Minibinder mutations against Brucella GMP synthase

The target was the ATP pyrophosphatase domain of glutamine-hydrolyzing GMP synthase from Brucella melitensis biotype 1. Its binding site was a hydrophobic patch of helices and loops with a charged rim.

Target sequence: WTMGAYREQAVEAIRKQVGSGKVICALSGGVDSSVAALLAHEAVGDQLTCILVDHGLMRKDEVQQVVEMFREHYNLPLILVDASDRFIGALEGESDPEKKRKTIGRLFIEVFEEEARKLGGADFLVQGTLYPDVIESVSFTGGPSVTIKSHHNVGGLPERMKMQLVEPLRELFKDEVRLLGKELGLPDSFIGR

Starting minibinder, 91 residues: GRSPEEEFKDYRDLAFIEIAAFDLSEDELDQILRHLAEKALERGITREDVERYSREGLEEMAAVSGNPRFSAAGRADILAKTLAFYDELSQ

Modelled complex:
Amino acid sequence: WTMGAYREQAVEAIRKQVGSGKVICALSGGVDSSVAALLAHEAVGDQLTCILVDHGLMRKDEVQQVVEMFREHYNLPLILVDASDRFIGALEGESDPEKKRKTIGRLFIEVFEEEARKLGGADFLVQGTLYPDVIESVSFTGGPSVTIKSHHNVGGLPERMKMQLVEPLRELFKDEVRLLGKELGLPDSFIGR
Amino acid sequence: GRSPEEEFKDYRDLAFIEIAAFDLSEDELDQILRHLAEKALERGITREDVERYSREGLEEMAAVSGNPRFSAAGRADILAKTLAFYDELSQ
Repeated sequence: WTMGAYREQAVEAIRKQVGSGKVICALSGGVDSSVAALLAHEAVGDQLTCILVDHGLMRKDEVQQVVEMFREHYNLPLILVDASDRFIGALEGESDPEKKRKTIGRLFIEVFEEEARKLGGADFLVQGTLYPDVIESVSFTGGPSVTIKSHHNVGGLPERMKMQLVEPLRELFKDEVRLLGKELGLPDSFIGR
Repeated sequence: GRSPEEEFKDYRDLAFIEIAAFDLSEDELDQILRHLAEKALERGITREDVERYSREGLEEMAAVSGNPRFSAAGRADILAKTLAFYDELSQ
């Protein structure tokens, strides 16, 4: 077993799962979402679109550098959403930490789904994105039990967007994800040491 | 309007939610905390208040997040880094 062999196996598995479908990925700047997006792009090329939501914490030149890396170096189809006014404005006047966290999570979901709808929808969502992890992270330890809801089926109604998950990193440990990132050409400064 | 302190706390919460949601590299963590320190300086937040507000936010995250970055050691690391960046940027 080598990381190169795993990469080839993961790419083939994604290709088989997706077929000719449309795939989206929410990029956050995190290693997991980036590695997952690169594997999916190798598998399905332009069937993948990545969405990067800028909520206002990063400087403009740094956002541009991330966008340039993915678009120019990896030729990824990437949509940048400047959502800084929306996020900061929605938090104005709110002091309750739980309400702030839920508002932040909800806005990420809403922005992501709005952009996916502009693309004509999608059939698959790459796991390792901000979308489900933010919601679970915000609510997970609030008590002895957590209700895990699929945003594809919230409240027993048809979800706002029906997508199947692509989970290329599910069986990897953290250090293996970092090794895979190096195999895919991510810079050491991005992966960390 | 919103006070500089309220604005800083909003950026603090955005930063800590992002840390909680992802398994960040050390470089990514450093970038987020450096940006948070920049937001503090831009708004005239004192070092004492950066420390106090950061501790408050870290305790809130520890209560709701299982991410190791919000363990006792992780919170100490985040606080130390944030203050170190604040000190560096204020020179």

The binder's first helix lay across target Leu57, Phe87, Ile88, Leu91 and Ile104. Its second helix ran past target Arg59 and Glu62, and its third reached target Pro97 and Arg101. All structures and binding outcomes here were computed, so they are plausible estimates rather than measurements.

1. Ile32→Glu with Ser65→Val, versus the starting design: predicted worse. Ile32, on helix 2, had grazed target Leu57, while loop residue Ser65 had no stable contact. The candidate could not be placed reliably, leaving the cause unclear, and the start remained the current lead.

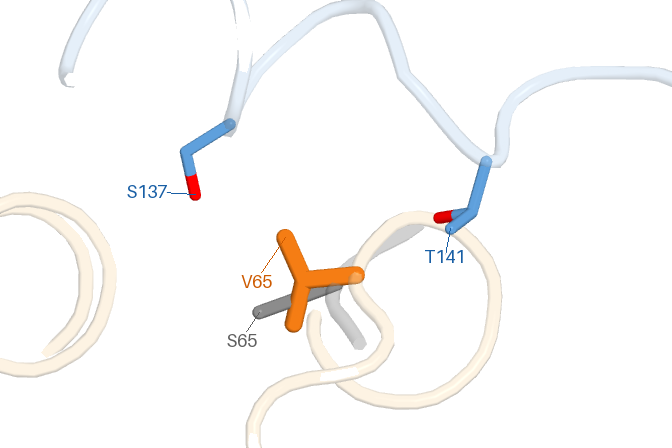
Ser65→Val overlaid on the earlier pose near target Ser137 and Thr141, with the old side chain gray, the new one orange and target residues blue. Here and below, any dashes link polar atoms that lie close in one sampled model; some don't hold up in repeat predictions, and the text doesn't count them.

2. Asp10→Phe with Val64→Tyr was predicted to be detrimental relative to the current lead. On helix 1, Asp10 had touched target Leu91 and formed a salt bridge with Lys100; on helix 3, Val64 had met target Arg101. No dependable pose emerged to show whether either ring was responsible.

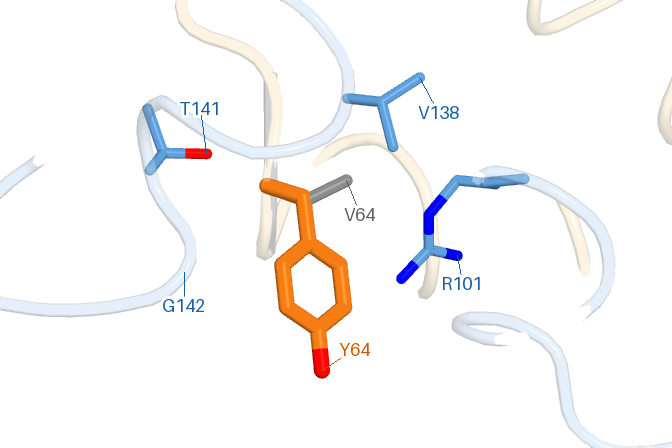
Val64→Tyr overlaid on the earlier pose near target Arg101, Val138 and Thr141.

3. When Asp10→Leu and Asp13→Phe were introduced into the current lead, predicted binding weakened. Both helix 1 aspartates had paired with target Lys100, so removing them together may have left that charge uncompensated. The new pose was too uncertain to check.

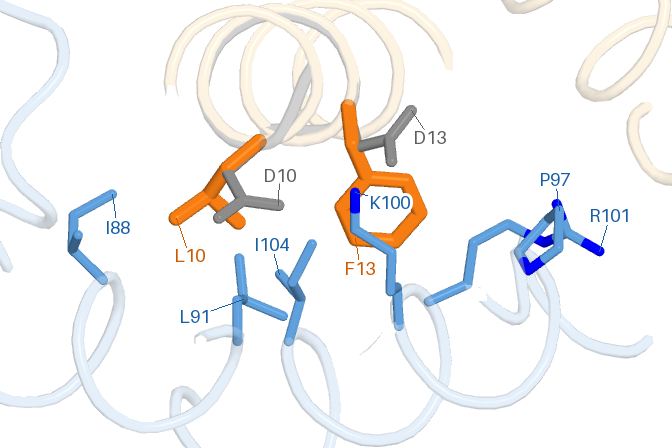
Asp10→Leu and Asp13→Phe overlaid on the earlier pose near target Leu91 and Lys100.

4. Lys9→Leu with Asp23→Gln, versus the current lead: predicted equivalent. Position 9, on helix 1, only brushed target Lys100 either way. Loop residue 23 gave up a salt bridge to target Lys174, but escaped the like charge of target Asp32 and hydrogen-bonded to Tyr131, perhaps an even trade.

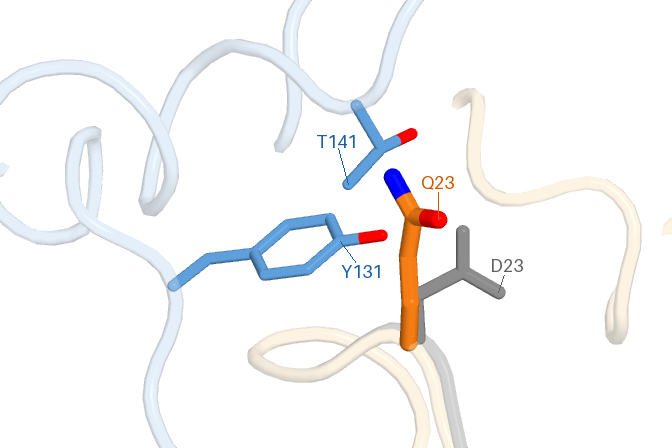
Asp23→Gln near target Tyr131 and Thr141, with the old binder overlaid on the new pose.

5. His35→Val was predicted to be strongly beneficial, and this candidate became the current lead. On helix 2, histidine had contacted target Leu57 and Met58 and hydrogen-bonded to Glu62. Valine kept the first two and exchanged Glu62 for target Arg59. The binder shifted, bringing its Leu14 and Ala15 onto target Leu57 in place of its Tyr11 and Lys39. A compact nonpolar side chain probably let the helices seat better, outweighing the lost hydrogen bond.

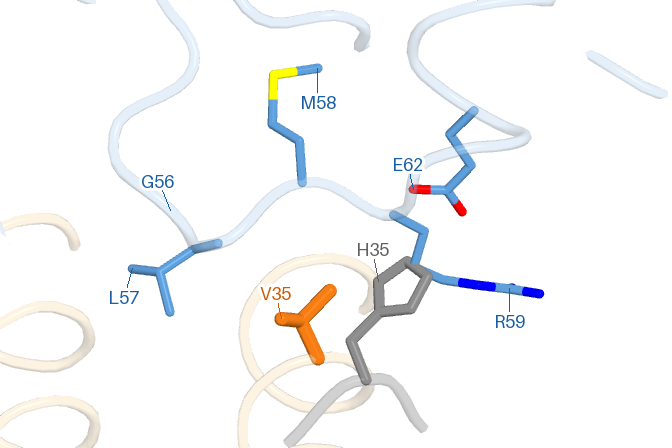
His35→Val beside target Leu57, Met58, Arg59 and Glu62.

6. When Ala15→Leu, Gln31→Arg and Glu38→Ile entered the current lead, predicted binding fell sharply. Ala15, on helix 1, had rested against target Leu57. On helix 2, Gln31 had touched target Glu62, and Glu38 had paired with target Arg59. Crowding or the lost salt bridge could have mattered, but there was no trustworthy pose to inspect.

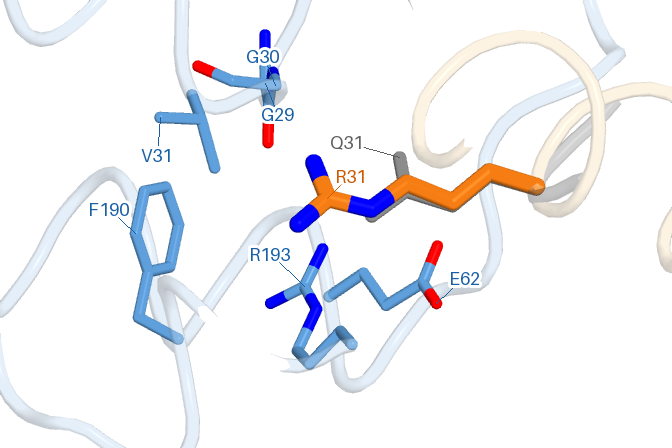
Gln31→Arg overlaid on the earlier pose near target Glu62, Phe190 and Arg193.

7. Phe22→Tyr with Gln31→His, against the current lead: predicted far worse. Loop residue Phe22 had nestled among target Phe108, Leu130 and Tyr131; tyrosine kept only Tyr131, possibly because its hydroxyl suited the nonpolar surroundings poorly. His31 left target Glu62 to hydrogen-bond with the Arg59 backbone. Binder Arg2 and Ala15 also lost contacts, and neither mutation could be blamed alone.

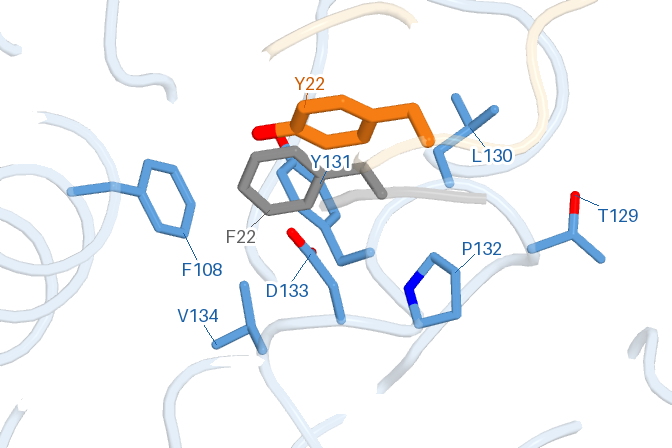
Phe22→Tyr beside target Phe108, Leu130 and Tyr131.

8. Asp10→Glu, Phe22→Met and Gln31→Arg together were expected to impair binding relative to the current lead. In a shifted pose, Glu10 reached target Ile88 but lost the Lys100 salt bridge, and Met22 retained only target Tyr131. Arg31 paired with target Glu62 while approaching Arg193, whose positive charge may have offset that gain. Binder Glu28 also lost its hydrogen bond to target Ser28.

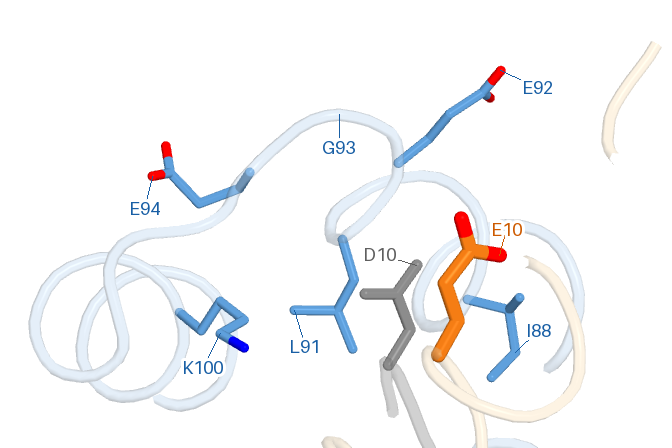
Asp10→Glu beside target Ile88, Leu91 and Lys100.

9. When Asp10→Leu, Ala21→Leu and Phe22→Met were introduced, predicted binding improved, and all three passed into the current lead. Leu10 lay against target Ile88 and Leu91, a natural hydrophobic match. At the end of helix 1, Leu21 reached target Arg101, whereas alanine had only skimmed Phe108 and Val134. Met22 touched target Thr129 and Tyr131. Binder Asp13 remained and binder Glu60 gained a salt bridge to target Lys100, which may explain the contrast with candidate 3.

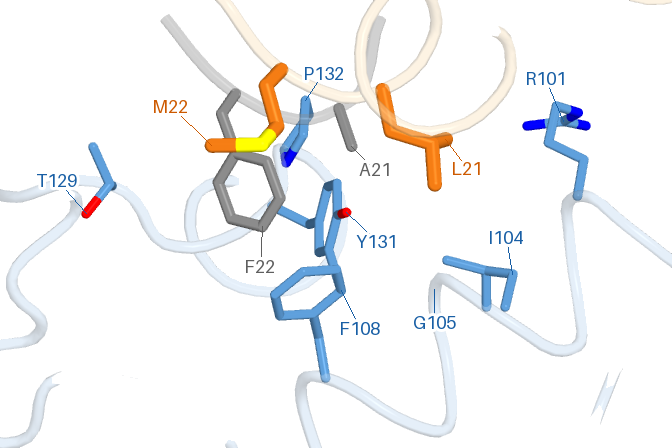
Phe22→Met and Ala21→Leu beside target Arg101, Thr129 and Tyr131.

10. Glu18→Leu with Ala63→Arg, versus the current lead: predicted better, and both were carried forward. On helix 1, Leu18 gave up a hydrogen bond to target His55 but stayed against His55 and Phe108 and added Leu57. Position 63, on helix 3, made no lasting contact either way. Removing a charge from the hydrophobic patch therefore seemed the likelier cause, although it was not tested alone.

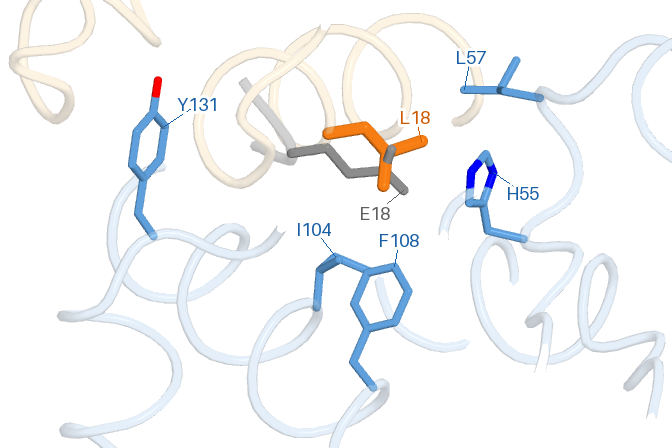
Glu18→Leu beside target His55, Leu57 and Phe108.

11. Tyr11→Leu, Met22→Phe and Gln31→Arg were predicted to be jointly neutral relative to the current lead. Position 11, on helix 1, kept target Ile88. Phe22 added target Phe108 and Thr129 to Leu130, but Arg31 lost target Arg59 and binder Leu21 slipped off target Arg101, so gains and losses may have cancelled.

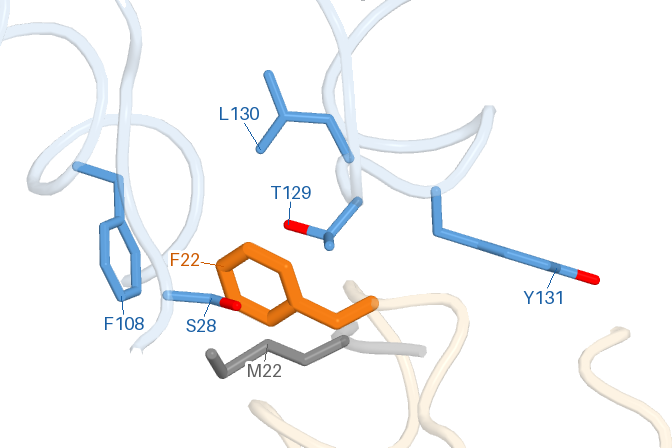
Met22→Phe beside target Phe108, Thr129 and Leu130.

12. With Leu24→Val, Gln31→Arg and Val64→Thr added to the current lead, modelled binding was essentially unchanged. Loop position 24 lost only a glancing contact with target Lys174. Arg31 again sat between attractive Glu62 and repulsive Arg193 on the target. Thr64 kept target Pro97 and traded Glu98 for a backbone hydrogen bond to Arg101.

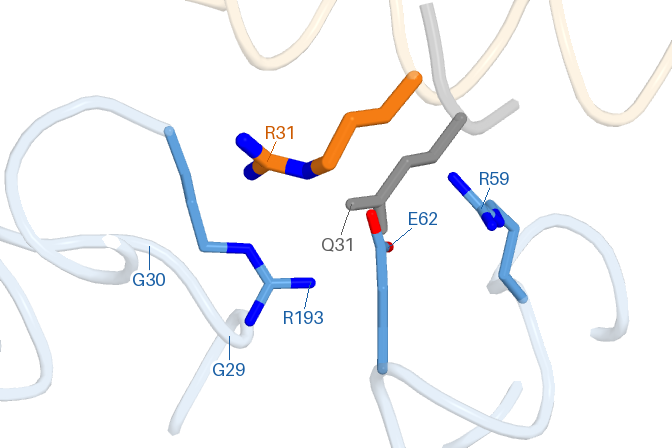
Gln31→Arg beside target Arg59, Glu62 and Arg193.

13. Leu18→Phe, against the current lead: predicted worse. The ring kept target His55 and Leu57 but left Phe108 for Phe87 and Ile104. Contacts also grew elsewhere, so they did not readily explain the decline; perhaps the rigid ring fitted less comfortably.

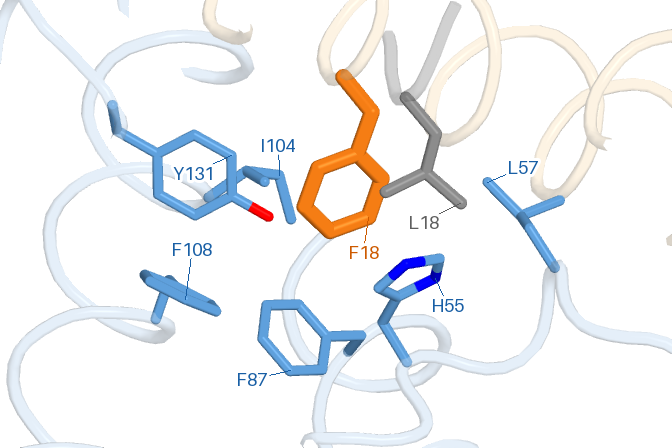
Leu18→Phe among target His55, Leu57, Phe87, Ile104 and Phe108.

14. Val64→His was predicted to be neutral relative to the current lead. Like threonine, histidine stayed on target Pro97, lost Glu98 and made a backbone hydrogen bond to Arg101. This rim position apparently tolerated polar side chains.

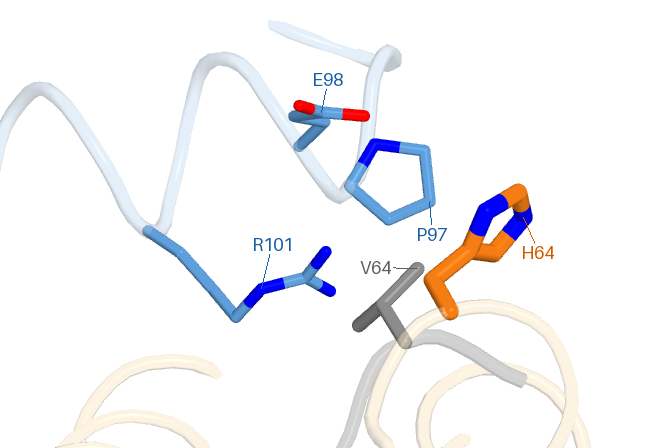
Val64→His beside target Pro97, Glu98 and Arg101.

15. When Leu18→Ala and Val64→Trp were put into the current lead, computed binding weakened. Ala18 lost target His55 and Phe108 and scarcely reached Leu57, while Trp64 held only target Pro97. An underfilled interface at position 18 was plausible, though tryptophan could have contributed.

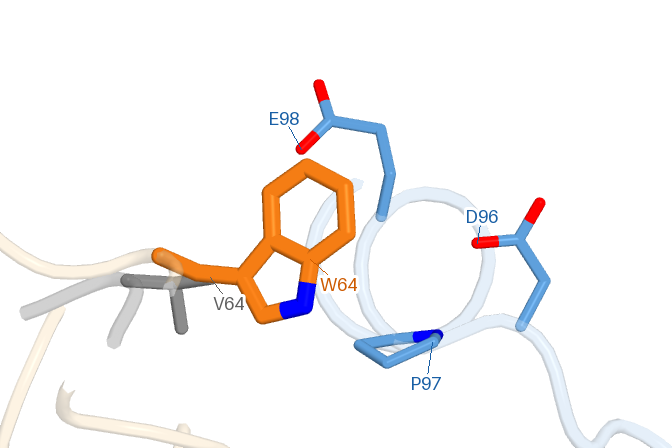
Val64→Trp beside target Asp96, Pro97 and Glu98.

16. Leu14→Met, versus the current lead: predicted equivalent. From the middle of helix 1, methionine preserved leucine's contacts with target Leu57, Phe87, Ile88 and Ile104 and added His55 and Leu91. The cost of ordering a more flexible side chain may have absorbed any gain.

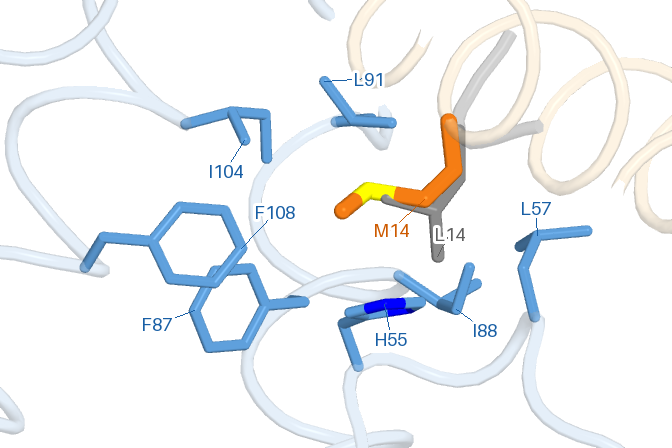
Leu14→Met among target Leu57, Phe87, Ile88 and Ile104.

17. Leu21→His with Asp23→Gln was expected to be neutral relative to the current lead. His21 kept target Arg101 and swapped Ile104 for Tyr131, while residue 23 lost its backbone hydrogen bond with target Thr129. New contacts from binder Ile17 and Leu18 to target Tyr131 may have compensated.

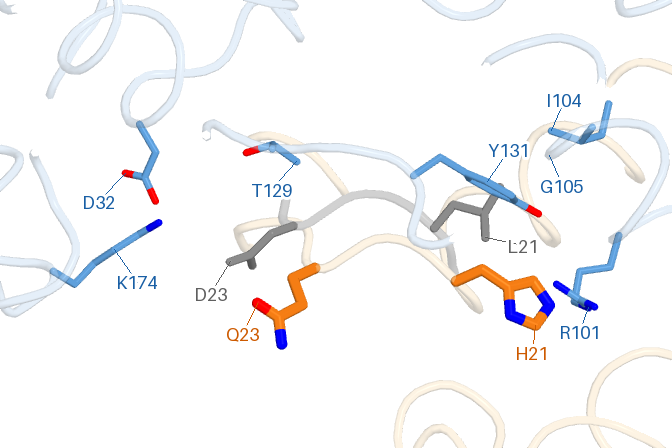
Leu21→His and Asp23→Gln beside target Arg101, Thr129 and Tyr131.

18. When Leu21→Phe was introduced into the current lead, predicted binding hardly moved. Phenylalanine retained target Arg101 but lost Ile104, and binder Tyr11 picked up target Leu57. Extra bulk seemed tolerated here without being useful.

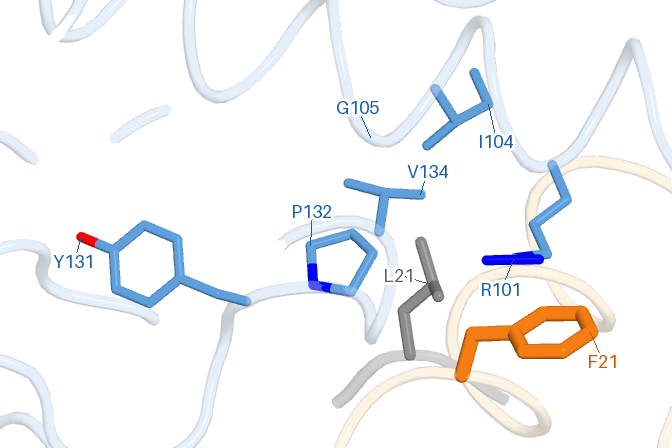
Leu21→Phe beside target Arg101, Ile104 and Tyr131.

The best design overall was candidate 10, predicted to bind far better than the start, with a confidently modelled interface. It carried Asp10→Leu, Glu18→Leu, Ala21→Leu, Phe22→Met, His35→Val and Ala63→Arg.

Final sequence: GRSPEEEFKLYRDLAFILIALMDLSEDELDQILRVLAEKALERGITREDVERYSREGLEEMARVSGNPRFSAAGRADILAKTLAFYDELSQ

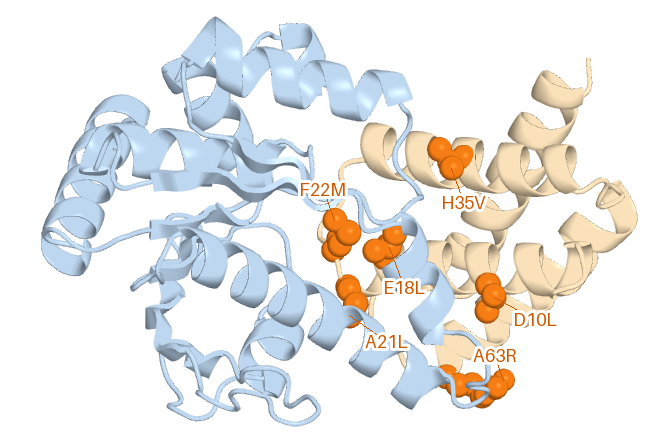
The final complex, with the target pale blue, the binder pale orange and side chains that differ from the start as orange spheres.

The predictions favored an aliphatic face on helix 1, with binder Leu10, Leu14, Ile17 and Leu18 covering target Leu57, Phe87, Ile88, Leu91, Ile104 and Phe108. Methionine served equally at position 14, whereas leucine fared best at 18. On helix 2 they favored a small nonpolar valine at 35, against target Leu57 and Met58, the only gain traced to a single mutation. Binder positions 21 and 64 were more permissive, and 22 appeared to accept methionine or phenylalanine.

Around that core, the favored design matched the charged rim, with binder Asp13 and Glu60 pairing with target Lys100 and binder Arg2 with target Glu92. The predictions argued against phenylalanine at binder position 18. Less certainly, since these mutations came in combinations, they also disfavored alanine or glutamate at 18, tyrosine at 22, added bulk at 15, and removing both aspartates at 10 and 13.